The target is a sulfurtransferase of the TusA family, shown here with the following sequence: MTSSSPSSSPPTSSSPGDELDIRGEVCPFTFVRTKLALESLPMGSVLRVITDHEPASRNIPRSATEWGQEVVAVAPLSPGIWAIDLRKRVR

The starting antibody Fv, with its heavy chain (HC) and light chain (LC) each numbered sequentially, is: VH: EVKLDETGGGLVQPGRPMKLSCVASGFNFETFNMNWVRQSPEKGLEWVAQILLSILDSETYYSDSVKGRFTISRDDSKSSVYLQMNNLRAEDMGIYYCTSQFLERSYWGQGTLVTVSA VL: DVVMTQTPLSLPVSLGDQASISCRSSQSLVHSDGNTFLHWYLQKPGQSPKLLIYKVSNRASGVPDRFSGSGSGTDFTLKISRVEAEDLGVYFCSQFNYKTTTFGGGTKLEIK

Computed backbone of the complex, before any changes:
């Protein structure tokens, strides 16, 4: 978390502000949906992608990194469901 | 700054109900699972209940020791999580923490004391 | 249900000593996706628990490098290379198995 003046608004948070639920999707549509959603957000936004497709928990972070976006976190939310948090760094 | 503020604890007679509340600030509350964890000298830290984030239908889970008696709920518009405790027993006594964790992001309130006494 | 067993229950030390705390689970904590959600917390008197180590060996932000976590499967260790006064308190391990969380019984680190 980047610090700013004590009386100003908090700096950019790593907590997600937007969510995309792609449960039921499989690759490559998992990344297609992710790309479209992240492109629609302002720079610096954190998008949480929710998937029940375990390969997407590896493939989306890899593809996002290759695209130039930041992978903030990859972790389970519940049995069989993963969160992938991405920060928009390009476009 | 992230804050979790628990309220609602106090003295209660066995068999009676009590409702705890926790108000969150400083993070996007709606994107986190929320938990209640209690602490007593006899049992240490004991997980009580979890409620998933709303996009996962706010699904709930309970420890066996409270299942059927306690209900966790959330209200994202108020950034709040609740614990309705029914038919309280002596073994339910302790400090109740509202908490959330996602990797290194670990948030705990200061706790609210529940005393169960005749 | 996963049972977490911590030893010792009490660990008296002199400042500057190395301390080692063990946490053992009743079953493997390696999940099918390769993750192990074994965490360590420190609770100082009058405070709520604070995260020290997540996923076995990763230090949380602001945690000094004198703290290290290690282990795999069912056996895990927290080491403090040089105990300082601010390290005193109760240490807890926990596990998350994607559905429930369980905690160890705690280890009190205290001055001899």

All structures and binding effects described here are computed, and none has been measured.

## Step 1: HC positions 28 and 102

One would expect the variant with N to D at HC position 28 and F to Y at HC position 102 to bind far more weakly than the parent sequence. In the parent, HC N28 hydrogen-bonds to the backbone of target P16, and HC F102 rests against target R48, A75, L77 and A83. The variant has no reliable pose, so the two substitutions cannot be judged separately.

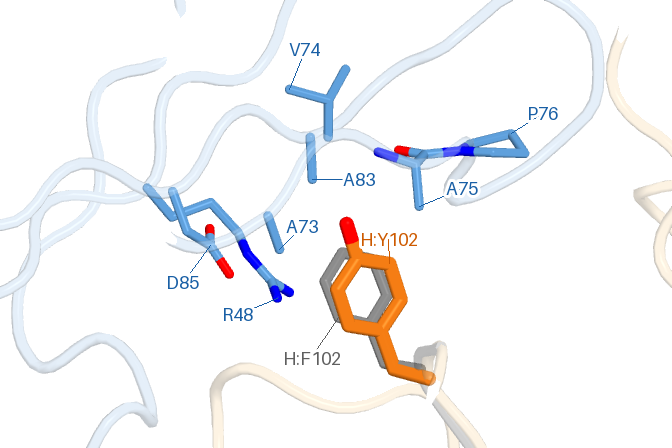
F to Y at HC position 102, overlaid on the parent pose near target R48, A75 and A83, with the old side chain gray, the new one orange and target residues blue. Throughout, dashed lines are the polar contacts of just the one model drawn; the text follows the consensus of the predictions, so the two can differ.

## Step 2: LC position 98

Carrying Y to F at LC position 98, the modelled complex appears more stable, and this variant becomes the parent sequence. The tyrosine in CDR-L3 touches target P76 and P79, whereas phenylalanine lies along P76, L77 and S78. LC H31 and LC D33 also gain packing against target P76 and W82, respectively. Losing the hydroxyl may let the ring settle against this largely nonpolar stretch.

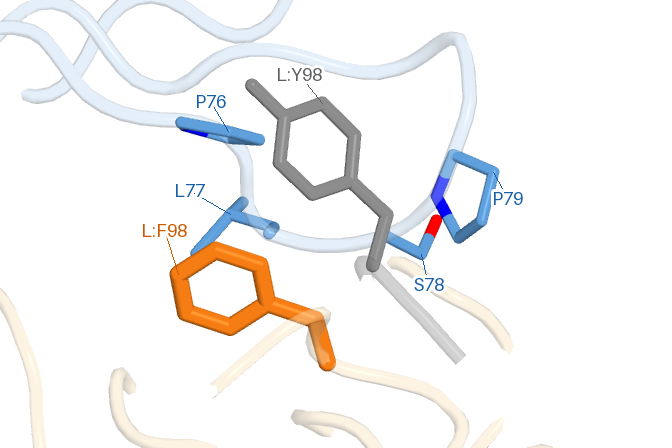
Y to F at LC position 98, beside target P76, L77, S78 and P79.

## Step 3: HC position 53

With L to P at HC position 53, predicted binding is weakened relative to the parent sequence. The leucine in CDR-H2 packs against target L77, while proline meets V74 in a different pose. Proline is shorter and restricts the backbone, either of which could disturb the fit.

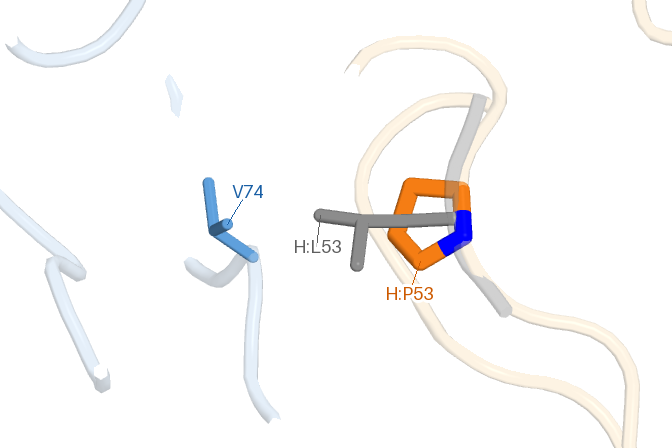
L to P at HC position 53 near target V74, with the parent overlaid on the new pose.

## Step 4: LC position 33

The variant with D to E at LC position 33 is expected to bind more weakly than the parent sequence. The aspartate in CDR-L1 packs against target W82 and hydrogen-bonds to it. In a different pose, glutamate forms a salt bridge with target K35, touches W67 and bonds through the backbone to R91, but also approaches the like-charged E39. These new contacts apparently do not compensate for the original arrangement.

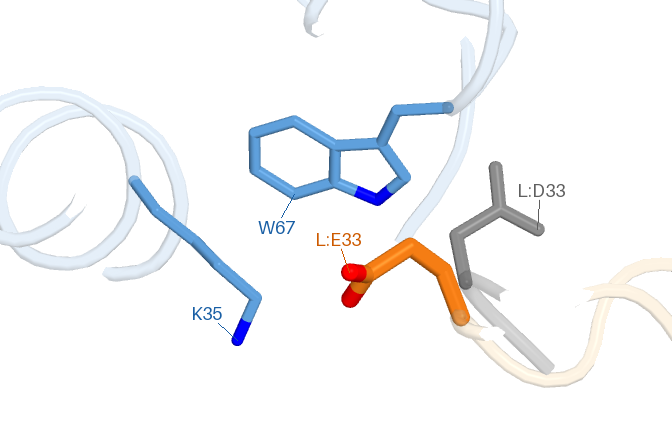
D to E at LC position 33 near target K35 and W67, with the parent overlaid on the new pose.

## Step 5: HC position 56

With L to I at HC position 56, the modelled complex appears less stable than that of the parent sequence. Both side chains contact target R23 and L77, but isoleucine trades I81 for I50, and LC F98 loses its contact with target L77. Since the two residues are equally large and similarly hydrophobic, the position of the branch probably matters.

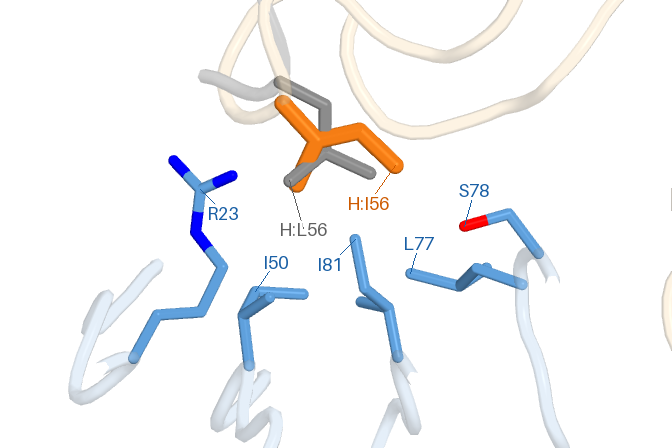
L to I at HC position 56, among target R23, I50, L77 and I81.

## Step 6: HC position 30 and LC position 98

For E to H at HC position 30 together with F to P at LC position 98, predicted binding improves, and both substitutions enter the parent sequence. HC E30 has no consistent target contact, and histidine only grazes target E19. The LC proline touches target P79 in place of P76, L77 and S78. Removing a negative charge near target E19 could help, as could stiffening CDR-L3, but neither effect is isolated.

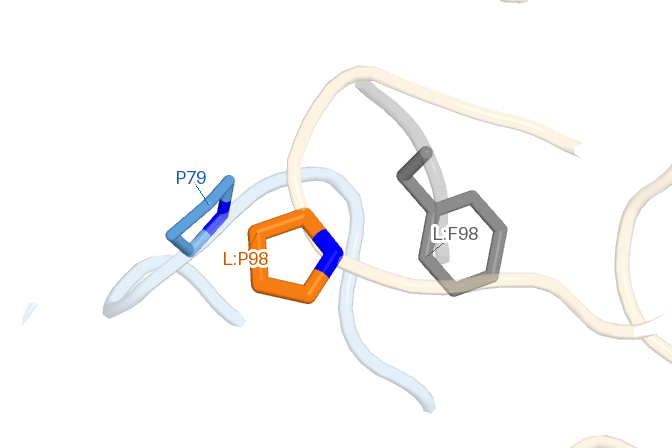
F to P at LC position 98 near target P79, with the parent overlaid on the new pose.

## Step 7: HC positions 26 and 102

One would expect G to S at HC position 26, combined with F to N at HC position 102, to weaken binding greatly, and no dependable pose emerges. HC G26 makes no lasting target contact in the parent sequence, whereas HC F102 covers target R48, A73, A75, L77 and A83. Placing a small polar amide on this mostly hydrophobic surface is the likelier cause, although the serine may contribute.

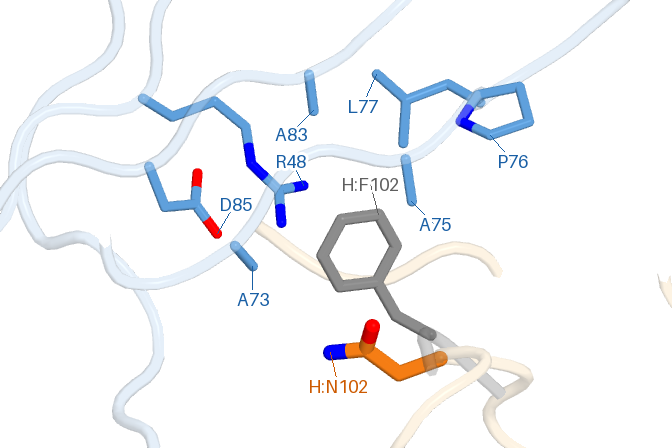
F to N at HC position 102, overlaid on the parent pose near target R48, A73, A75, L77 and A83.

## Step 8: LC position 37

Carrying F to Y at LC position 37, the complex is predicted to be more stable, and the tyrosine is kept in the parent sequence. Both rings pack against target P76 from CDR-L1, a favorable pairing of aromatic residue and proline. The hydroxyl makes no evident hydrogen bond to the target, so the contacts leave the gain unexplained.

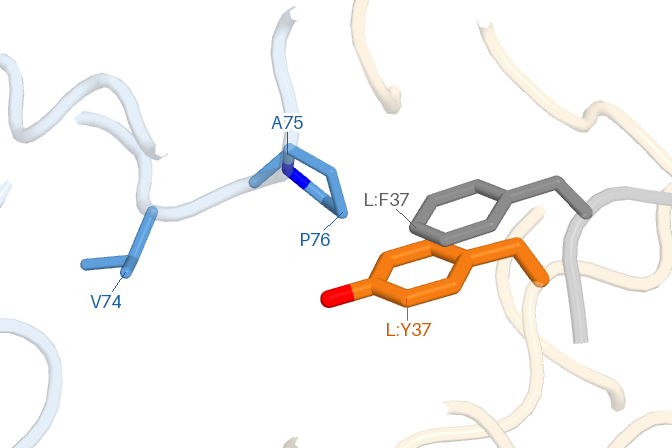
F to Y at LC position 37, beside target V74, A75 and P76.

## Step 9: LC position 37

With Y to R at LC position 37, computed binding falls far below that of the parent sequence. Arginine still reaches target P76, but the pose shifts and LC H31 leaves that proline. HC N28 and HC R105 also lose their hydrogen bonds to the backbone of target P16 and S14. A flexible, charged side chain seems a poor replacement for a flat ring here.

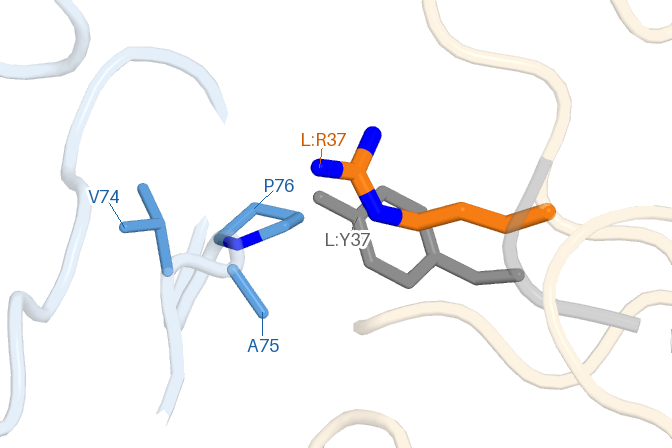
Y to R at LC position 37, beside target V74, A75 and P76.

## Step 10: HC position 32 and LC position 33

The variant with F to Y at HC position 32 and D to E at LC position 33 is expected to bind more weakly than the parent sequence. The HC ring leaves target S15 and only brushes R48. This time, the LC glutamate preserves the aspartate's packing on target E54 and W82 and its hydrogen bond to W82. HC N28 and HC H30 gain hydrogen bonds to target D18, while those to the P16 and S14 backbone disappear. Glutamate is unfavorable alone in step 4, so the tyrosine need not be responsible.

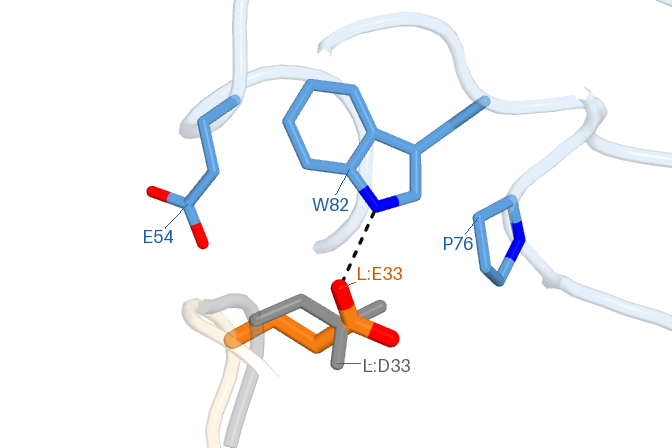
D to E at LC position 33, near target E54, P76 and W82.

## Step 11: HC position 102 and LC position 98

Carrying F to Y at HC position 102 and P to D at LC position 98, the modelled complex appears less stable. The tyrosine retains contact with target A73, A75, L77 and A83 and adds hydrogen bonds to the backbone of A75 and A83. LC P98, which in the current parent sequence lies along target P76, L77 and S78, gives way to an aspartate touching S78 and P79. Either substitution could be costly, since both bring polar groups to largely nonpolar surfaces.

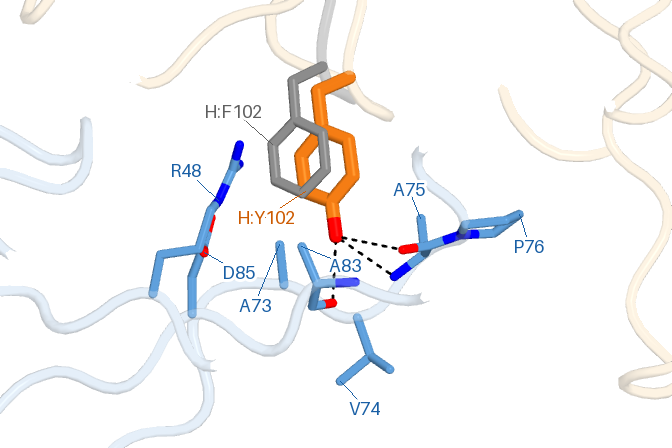
F to Y at HC position 102, near target A73, A75 and A83.

## Step 12: HC position 102

For F to Y at HC position 102 alone, predicted binding is weakened relative to the parent sequence. The ring contacts the same four target residues and gains a hydrogen bond to the A83 backbone. That bond may not repay the cost of stripping water from the hydroxyl and fitting it into the site. The tyrosine could therefore account for the loss in step 11 and part of that in step 1.

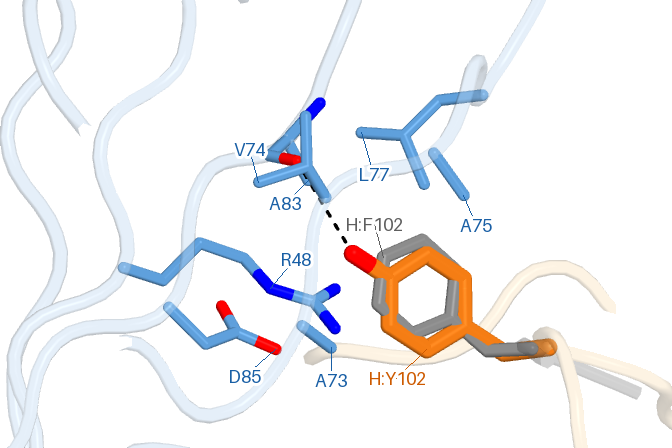
F to Y at HC position 102, among target A73, A75, L77 and A83.

## Step 13: LC position 37

One would expect the variant with Y to S at LC position 37 to bind far more weakly than the parent sequence. Serine loses the contact with target P76 and finds no other, and LC H31 no longer packs against target W82. Together with step 9, this suggests that the position needs an aromatic ring, for which a hydroxyl alone cannot substitute.

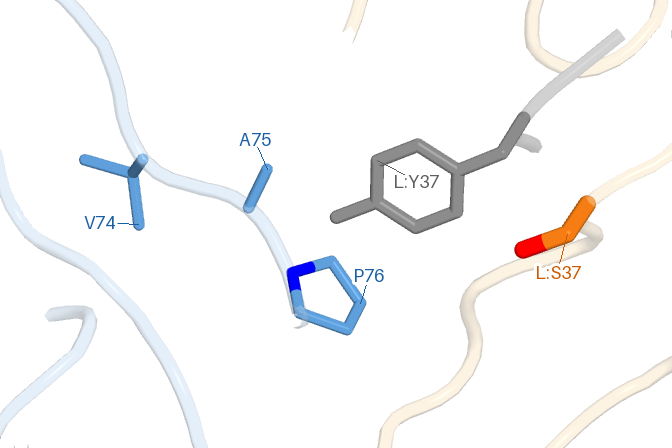
Y to S at LC position 37, near target V74, A75 and P76.

## Step 14: HC position 26

With G to A at HC position 26, the modelled complex appears about as stable as before, and the parent sequence is retained. Glycine only skims target S8, and alanine has no persistent contact. HC H30 gains a hydrogen bond to target D18, while those from HC N28 and HC R105 to the target backbone are lost. This edge of the interface seems able to rearrange at little cost.

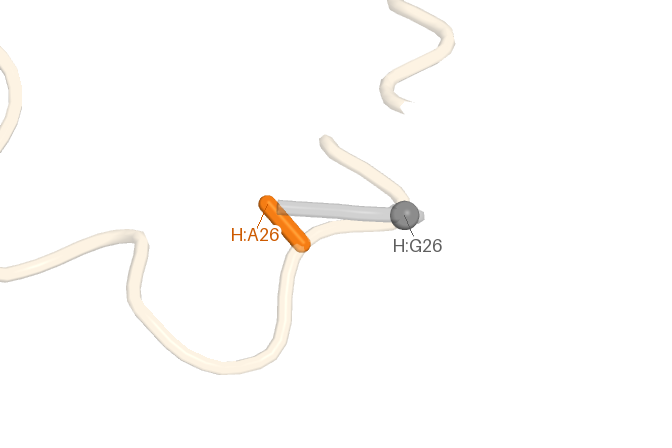
G to A at HC position 26, with the parent overlaid on the new pose and no target residue close enough to be drawn.

## Step 15: HC position 28

For N to S at HC position 28, predicted binding is essentially unchanged, and the substitution is not adopted. Asparagine packs against target P16 and hydrogen-bonds to its backbone, whereas serine makes only glancing contact with S15 and P16. HC L56 also loses contact with target R23. The asparagine's bond thus appears dispensable, perhaps because this serine- and proline-rich part of the target is mobile.

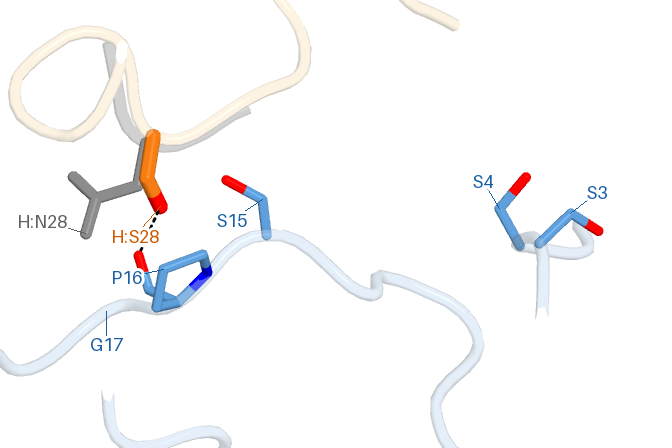
N to S at HC position 28, near target S15, P16 and G17.

## Step 16: HC position 56

The variant with L to W at HC position 56 is expected to bind far more weakly than the parent sequence. Tryptophan keeps the leucine's contacts with target R23, L77 and I81 and adds I50, so lost contacts do not explain the result. The bulky indole may crowd the site, consistent with the sensitivity to shape suggested by step 5.

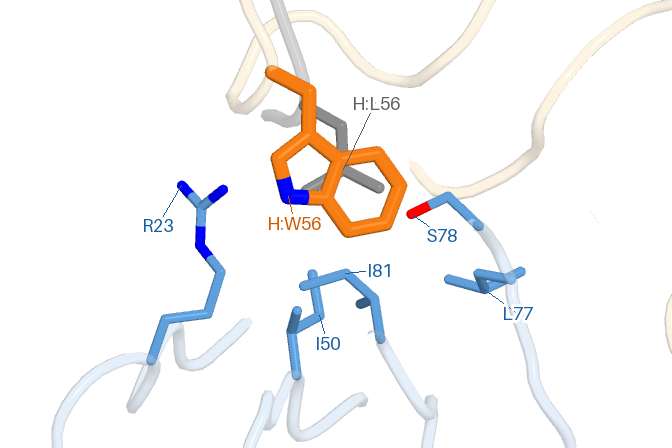
L to W at HC position 56, among target R23, I50, L77 and I81.

## Step 17: HC positions 53 and 105

Carrying L to F at HC position 53 and R to Y at HC position 105, the modelled complex appears less stable than that of the parent sequence. Phenylalanine adds target I50 to the existing L77 contact. Tyrosine lies against target S15 and P16, giving up the arginine's salt bridge to D85 and hydrogen bond to S14, but also its proximity to the like-charged R48. HC N28 gains contacts with target S15 and G17, while HC T31, I55 and L56 lose target E19, I50 and R23, respectively. The missing salt bridge and crowding in CDR-H2 are both plausible causes.

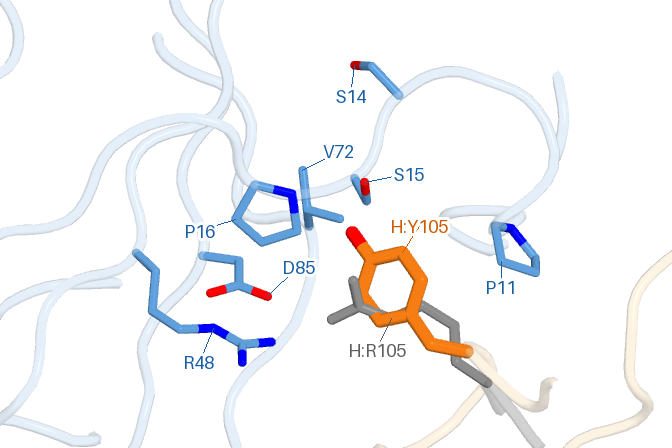
R to Y at HC position 105, near target S14, S15, P16, R48 and D85.

## Step 18: HC position 32

With F to V at HC position 32, computed binding is about the same, and the parent sequence stands. Phenylalanine rests against target S15, while valine only just reaches R48. The pose shifts, and the hydrogen bonds to the backbone of target P16 and S14 are lost, again suggesting that these contacts contribute little.

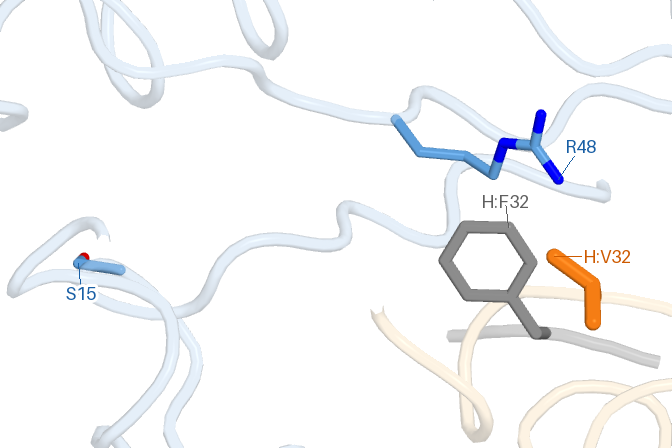
F to V at HC position 32, near target S15 and R48.

## The resulting design and the target's preferences

The best design carries E to H at HC position 30, F to Y at LC position 37 and Y to P, by way of F, at LC position 98. It is predicted to bind far better than the starting antibody, with moderate confidence in the modelled interface.

Its sequence is: VH: EVKLDETGGGLVQPGRPMKLSCVASGFNFHTFNMNWVRQSPEKGLEWVAQILLSILDSETYYSDSVKGRFTISRDDSKSSVYLQMNNLRAEDMGIYYCTSQFLERSYWGQGTLVTVSA VL: DVVMTQTPLSLPVSLGDQASISCRSSQSLVHSDGNTYLHWYLQKPGQSPKLLIYKVSNRASGVPDRFSGSGSGTDFTLKISRVEAEDLGVYFCSQFNPKTTTFGGGTKLEIK

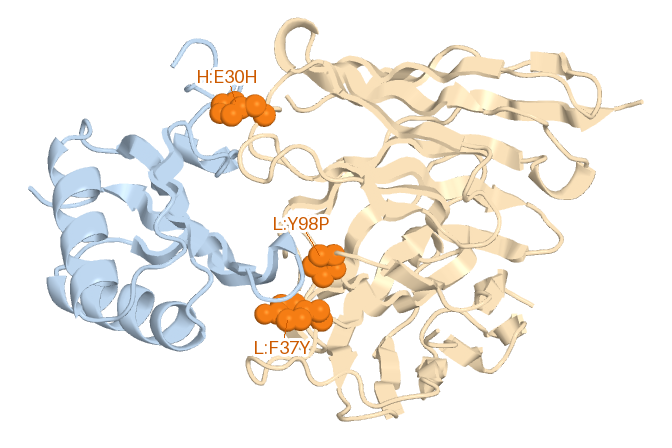
The whole final complex, with the target pale blue, the binder pale orange and side chains that differ from the start shown as orange spheres.

The predictions favor closely fitted, mainly nonpolar contacts with target A73 through A83. They favor phenylalanine at HC position 102 over target A73, A75, L77 and A83, and leucines at HC positions 53 and 56 against target L77. Target P76 is best met by an aromatic ring at LC position 37, preferably tyrosine, and by a nonpolar residue at LC position 98, either phenylalanine or proline, the latter tested only alongside HC H30. The preferred polar contacts are LC D33 with target W82 and, less certainly, HC R105 with target D85. HC positions 26, 28 and 32 each tolerate a conservative or smaller replacement.

The same predictions argue against polar groups at HC position 102, proline at HC position 53, altered branching or added bulk at HC position 56, a longer acid at LC position 33, and arginine or serine at LC position 37. On this surface, an extra contact or hydrogen bond appears to matter less than a side chain of suitable shape and polarity.